# Side-chain swaps in a nanobody modelled against a transcriptional regulator

The target was a transcriptional regulator from Candidatus Marinimicrobia, or possibly one domain of it: MKQPRLHPEILTVLSNYSNRTELEDFLLDLLTPNEIVEIGNRWELIKLLVDGVPQRVIAKQLGISLGKISRGARELKYGHDGFKKALQFILTQSKTNPA

The starting binder was a nanobody (VHH) of 113 residues: QVQLVESGGGLVQPGRSLRLSCAASGYIDNILLQAWYRQAPGKQRELVASITDSGSTLYADSVKGRFTISRDNGKNTVYLQMNSLKPEDTAVYYCNVGLSKYWGQGTQVTVSS

The site was largely helical, combining nonpolar target residues (V50, L76, L87, L91) with polar and charged ones (K47, D51, D81, K84, Q88, T92). The nanobody met it with all three CDR loops and framework residue L47. Residues are numbered sequentially along each chain, not by an antibody convention.

Nothing was tested at the bench, so all structures and effects on binding are model predictions. Every swap was made in the binder, and each mutant was built from and compared with the incumbent, the best design up to that point.

## 1. Positions 32 and 100

L32→Y/S100→E improved predicted binding. In CDR1, tyrosine kept the leucine's contacts with target V50 and L76 and also reached K77 and K84, plausibly because its ring could lie against the lysines' aliphatic stems. In CDR3, serine had only grazed target D51, whereas glutamate rested against L91 and hydrogen-bonded to S94. Either swap could have supplied the gain, and both entered the incumbent.

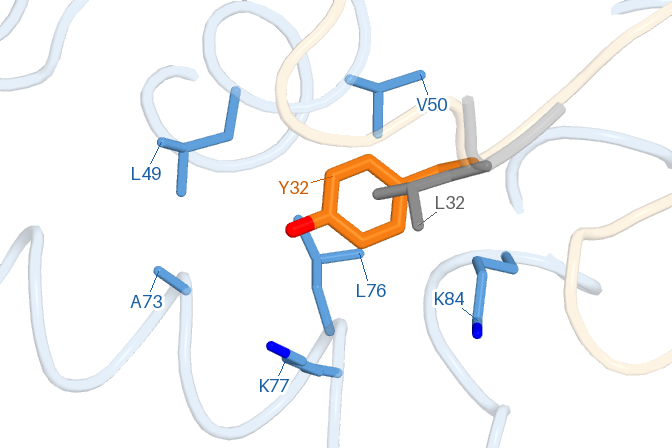
L32→Y, with the old side chain in gray, the new one in orange and target residues, including V50, L76, K77 and K84, in blue. In every panel, a dashed line is a polar contact in that particular model; some don't hold up in repeat predictions, and the text doesn't count them.

## 2. Positions 50, 58 and 98

With S50→V/L58→R/G98→F, computed binding went down sharply. In CDR2, valine removed a hydroxyl that had bonded to target Q88, although a backbone bond was present, and arginine added contact with F89. Phenylalanine pressed against target V50, D51 and G52, while neighbouring binder L99 lost its hold on D51 and L87. The added bulk may have displaced CDR3, and the mutant was dropped.

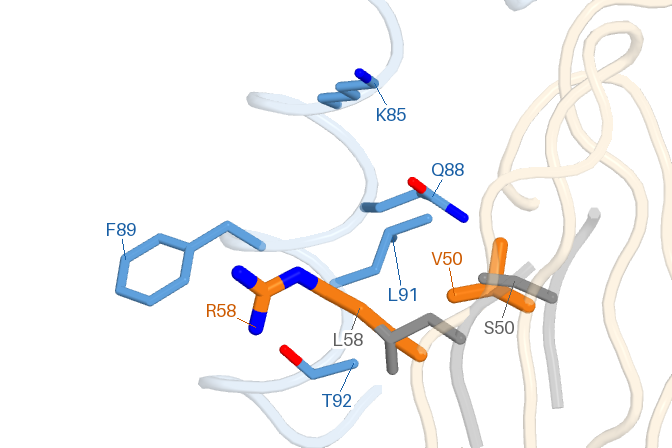
L58→R and S50→V beside target Q88, F89 and T92.

## 3. Positions 32 and 99

Y32→E/L99→I was predicted to be neutral. Glutamate gave up target V50 and K77 but stayed against L76 and K84, where its negative charge may have offered some compensation. Isoleucine preserved the leucine's contacts in CDR3, apart from target L91. The incumbent stood.

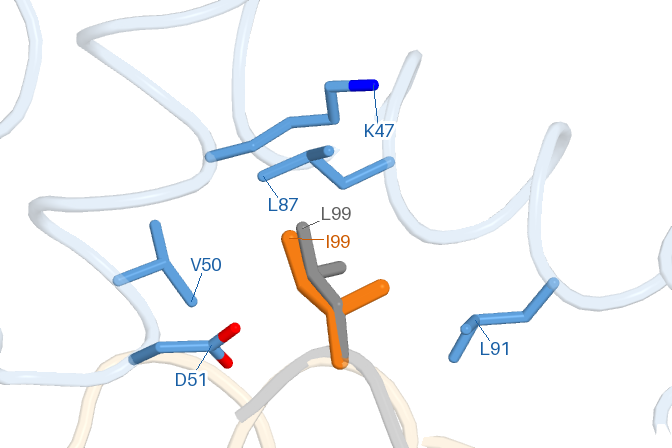
L99→I among target K47, V50, D51, L87 and L91.

## 4. Positions 34 and 56

Q34→M/S56→N gave a better predicted binder. Neither residue at CDR1 position 34 touched the target consistently. In CDR2, asparagine retained the serine's hydrogen bonds to target D81 and Q88 and added contact with K85, while binder S54 gained a bond to K84. A slightly longer polar side chain seemed to suit this charged patch, though methionine may have contributed indirectly. Both swaps were kept.

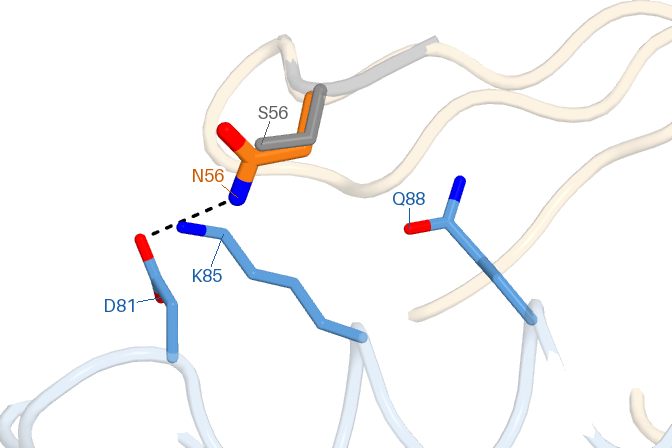
S56→N with target D81, K85 and Q88.

## 5. Positions 52, 53 and 56

T52→K/D53→S/N56→R was predicted to be strongly deleterious, and the model could not place the binder reliably. In the incumbent, T52 had lain against target K84 and Q88, D53 had formed a salt bridge with K84, and N56 had touched K85. Removing the acid and adding positive charges near these lysines probably caused repulsion. None of the swaps was retained.

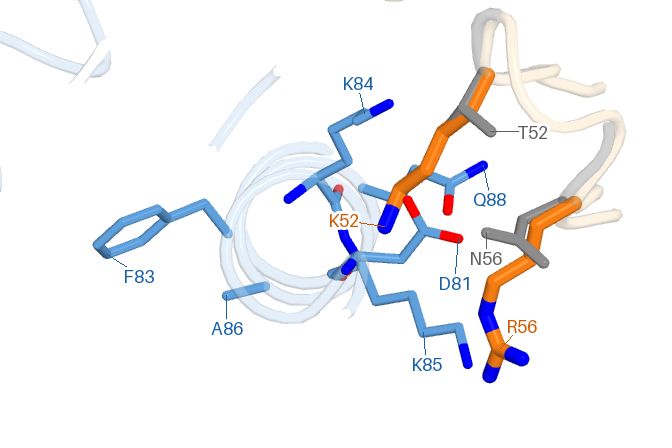
T52→K and N56→R laid onto the earlier design's pose, near target D81, K84, K85 and Q88.

## 6. Positions 57 and 58

T57→R/L58→W left predicted binding essentially unchanged. Arginine, like threonine, only brushed target Q88. Tryptophan kept the leucine's contact with target T92 but lost Q88, while binder L33 picked up L91. A large ring could apparently be accommodated here without net benefit, and the incumbent remained.

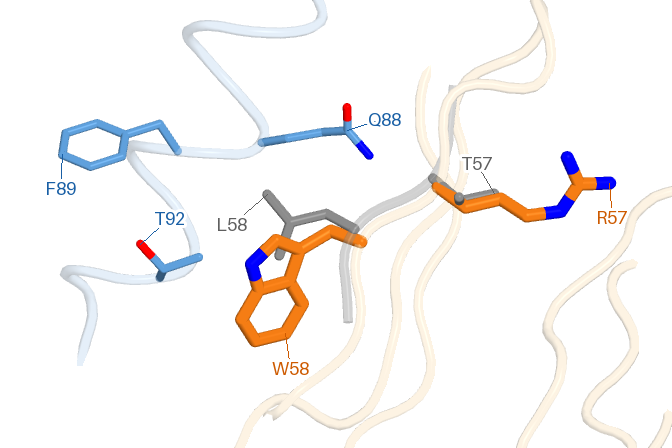
L58→W and T57→R next to target Q88, F89 and T92.

## 7. Positions 27, 33 and 99

Y27→K/L33→A/L99→N made a much poorer predicted binder, with no dependable docking arrangement. Binder Y27 had made no lasting contact, but L33 had rested on target Q88, and L99 on K47, V50 and L87. Shortening one leucine and making the other polar probably stripped away nonpolar packing. The mutant was discarded.

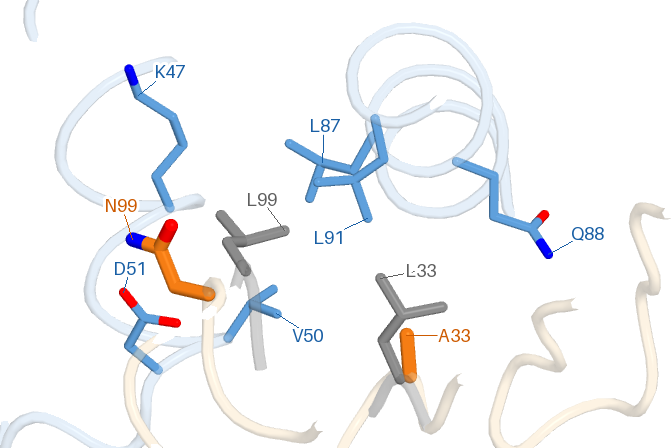
L99→N and L33→A superimposed on the earlier design's pose, with target V50, L87 and Q88.

## 8. Positions 27, 58 and 98

Predicted binding was greatly reduced by Y27→R/L58→V/G98→P. Position 27 still made no stable contact. Valine held target Q88 but fell short of T92. Proline met target V50 and D51, which glycine had only skimmed, and binder E100 left L91. Lost reach and a stiffened CDR3 were both plausible causes, and the swaps were rejected.

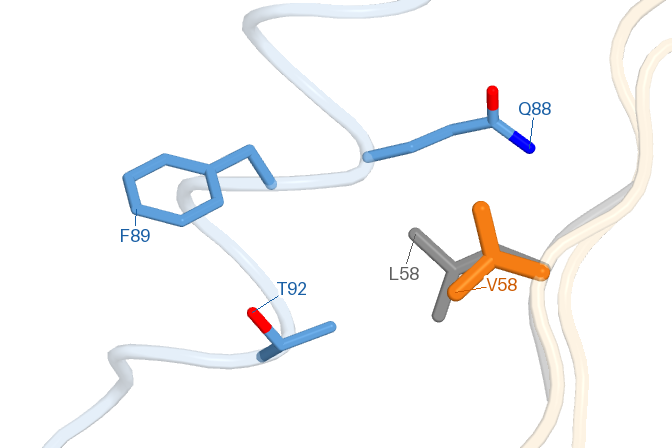
L58→V alongside target Q88, F89 and T92.

## 9. Positions 33 and 57

Computed binding fell steeply with L33→K/T57→E, and the complex became too uncertain to interpret. Binder L33 had sat against target Q88, close to nonpolar V50, L87 and L91, whereas T57 had scarcely participated. Burying a lysine's charge therefore seemed the likelier fault, although the swaps were not separated. Neither was kept.

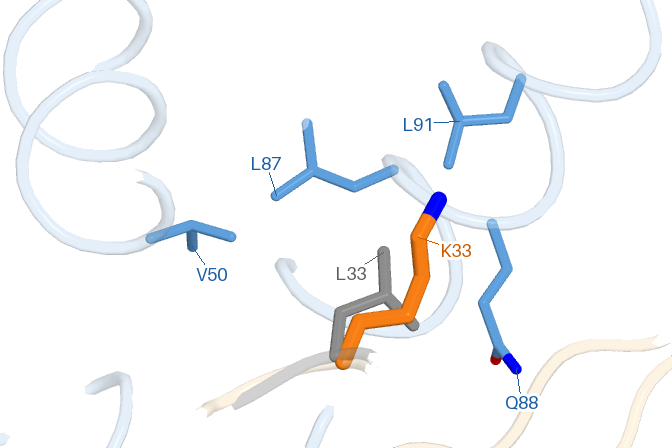
L33→K overlaid on the earlier design's pose, among target V50, L87, Q88 and L91.

## 10. Positions 50 and 53

S50→R/D53→E was predicted to be severely deleterious and yielded no trustworthy binding geometry. Glutamate preserved the charge that had paired with target K84. Arginine, however, replaced a small serine bonded to target Q88, and may simply have lacked room against the helix. The incumbent was retained.

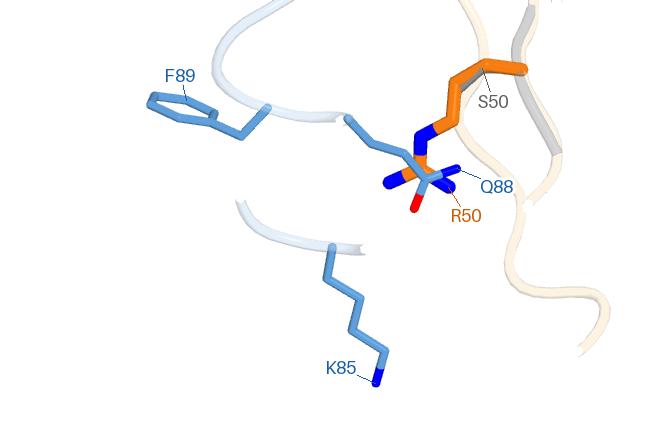
S50→R placed on the earlier design's pose, facing target K85, Q88 and F89.

## 11. Positions 33, 50 and 99

L33→G/S50→W/L99→I greatly reduced predicted binding, leaving the binder's placement unresolved. Isoleucine at 99 had been tolerated in mutant 3, so suspicion fell on the other swaps. Both concerned target Q88: glycine removed a side chain that had leaned on it, and tryptophan put a bulky ring where serine had bonded to it. The mutant was set aside.

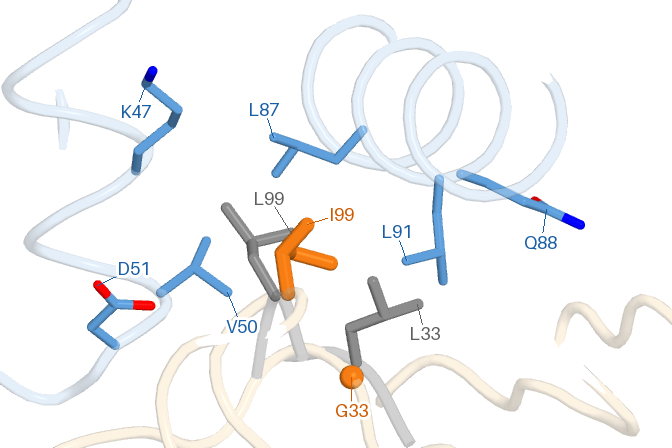
L99→I and L33→G with target K47, V50, L87 and Q88.

## 12. Positions 32, 51 and 58

Y32→Q/I51→L/L58→D produced a far poorer predicted binder. Glutamine kept only target L76 from the tyrosine's broad footprint, and aspartate largely withdrew from Q88 and T92. Position 51 remained marginal to the interface. New contacts from binder L33 and Y102 apparently failed to offset the lost packing, and the incumbent stayed.

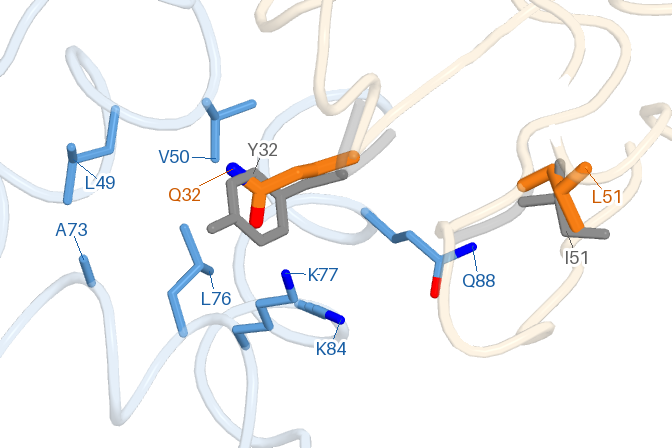
Y32→Q and I51→L near target V50, L76, K77, K84 and Q88.

## 13. Positions 28, 29 and 52

Computed binding went up with I28→Q/D29→S/T52→S. Position 28 stayed clear of the target, S29 lightly touched target G52, and S52 kept the threonine's contact with K84 while releasing Q88. Elsewhere, binder Y27 gained a hydrogen bond to the backbone of target D51 and L33 reached V50, although Y32 lost K84. CDR1 may thus have settled more favorably, but no single swap could be credited. All three passed into the incumbent.

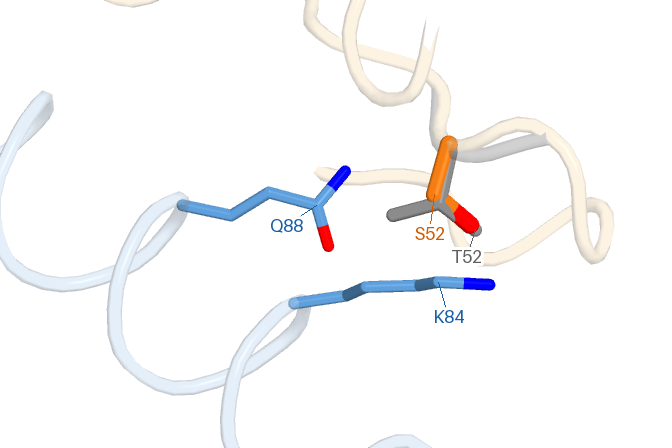
T52→S beside target K84 and Q88.

## 14. Positions 33, 52 and 53

L33→I/S52→N/D53→E reduced predicted binding. Isoleucine added target L87 to the leucine's contacts, asparagine formed new hydrogen bonds to D81 and Q88, and glutamate maintained the salt bridge with K84. These richer contacts did not explain the decline, and the swaps were not adopted.

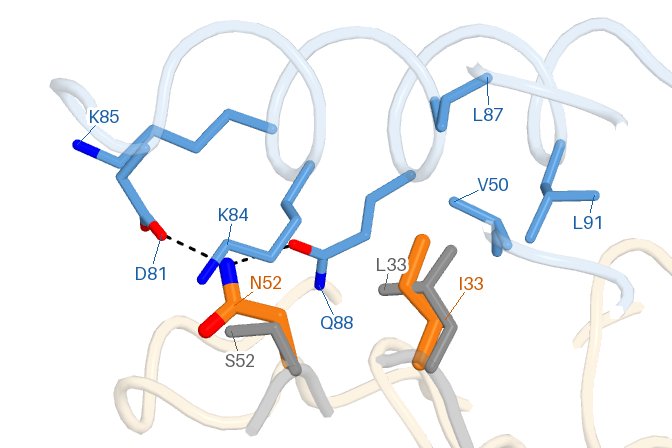
L33→I and S52→N with target V50, D81, K84, L87 and Q88.

## 15. Positions 58 and 98

For L58→V/G98→L, computed binding dropped substantially. Valine again lost target T92. Leucine at 98 pressed on target D51, and binder Y27 lost its hydrogen bonds to the backbone of V50, D51 and G52. A side chain at 98 may have crowded this corner, but as in mutant 8 its effect was confounded with the valine's. The incumbent held.

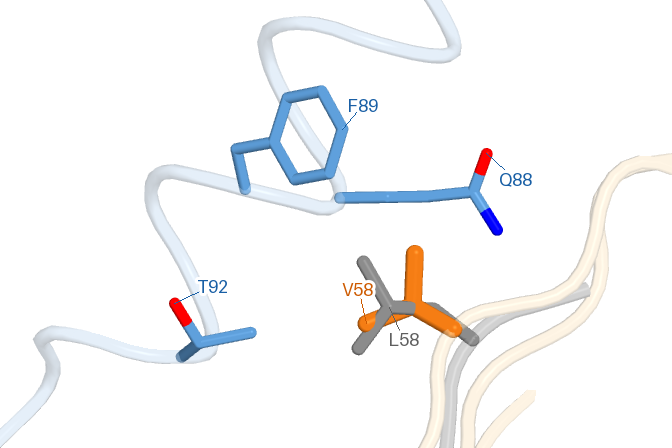
L58→V opposite target Q88, F89 and T92.

## 16. Positions 32, 58 and 98

Y32→H/L58→F/G98→W was a markedly poorer predicted binder, for which no credible complex emerged. Histidine offered less surface than the tyrosine that had covered target V50, L76 and K77. Since position 58 had accepted a large ring in mutant 6, tryptophan in the glycine's place near target V50 and D51 seemed more suspect than phenylalanine. The mutant was abandoned.

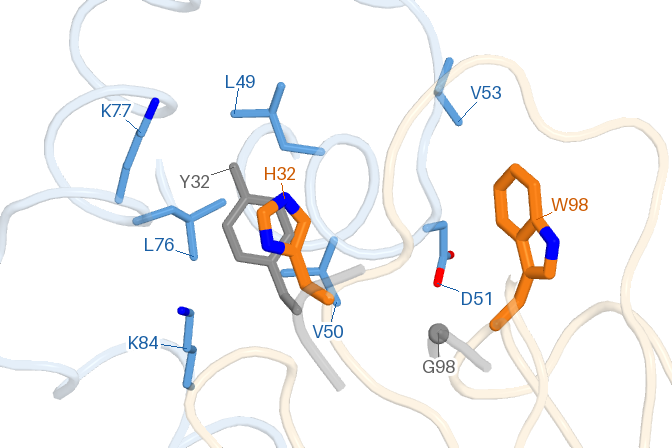
Y32→H and G98→W with target V50, D51, L76 and K77.

## 17. Positions 32 and 52

Y32→I/S52→R was predicted to be highly deleterious, and the binder's position was again uncertain. Isoleucine removed the ring that had reached target K77, although a leucine had served here in the starting design. Arginine put a long, positive side chain where serine had touched target K84, echoing the lysine of mutant 5 and suggesting repulsion or crowding. Neither swap went forward.

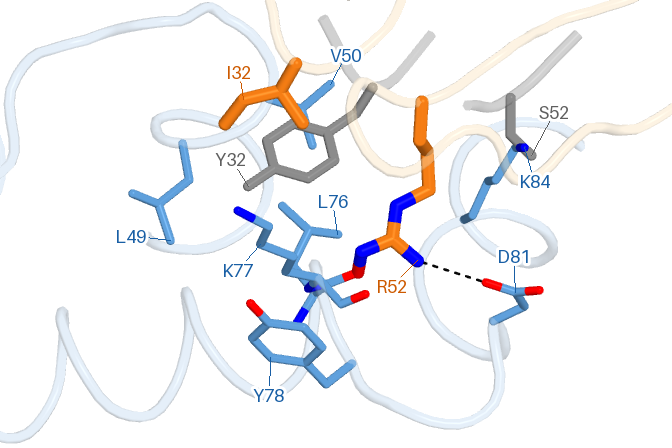
Y32→I and S52→R around target V50, L76, K77, D81 and K84.

## 18. Positions 54 and 99

With S54→Y/L99→I, predicted binding was much reduced. Isoleucine reproduced the leucine's contacts, which pointed towards the other swap. Tyrosine exchanged the serine's hydrogen bonds to target D81 and K84 for bonds to the backbone of K77 and G79, and lay against K77 and D81. The original compact polar network was probably worth more, and the incumbent was kept.

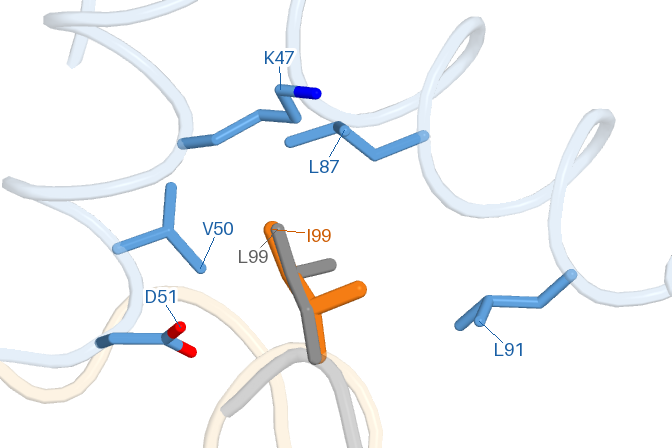
L99→I against target K47, V50, D51 and L87.

## The best design and what the target favors

Mutant 13 was the best design overall. It carried I28→Q/D29→S/L32→Y/Q34→M/T52→S/S56→N/S100→E, and was a far better predicted binder than the start, with a confidently modelled interface.

Its sequence was: QVQLVESGGGLVQPGRSLRLSCAASGYQSNIYLMAWYRQAPGKQRELVASISDSGNTLYADSVKGRFTISRDNGKNTVYLQMNSLKPEDTAVYYCNVGLEKYWGQGTQVTVSS

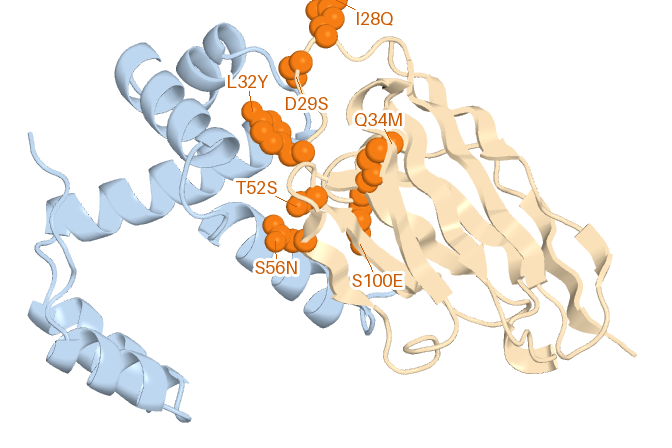
The whole final complex, with the target in pale blue, the binder in pale orange and the side chains that differ from the start as orange spheres.

Because swaps always came in groups, the preferences at individual positions remained inferences. Around target V50, L76 and L87, the predictions favored nonpolar packing: tyrosine at binder position 32, leucine at 33, and leucine or possibly isoleucine at 99. Binder Y27 bonded to the target backbone nearby. Along the helix bearing target L91 and T92, they favored the retained L47, the glutamate at 100, and a hydrophobic residue at 58 long enough to reach T92.

Opposite target D81, K84, K85 and Q88, the predictions favored compact polar side chains in CDR2: serine at 50, 52 and 54, asparagine at 56, and aspartate at 53 to pair with K84.

They disfavored mutants that brought positive charge towards the target's lysines, added bulk at binder position 50 or 54, or put a tiny or charged residue at 33. Every mutant that replaced binder G98 also fared much worse, although each altered position 58 too, so glycine remained the safest choice. Extra contacts alone did not ensure better predicted binding.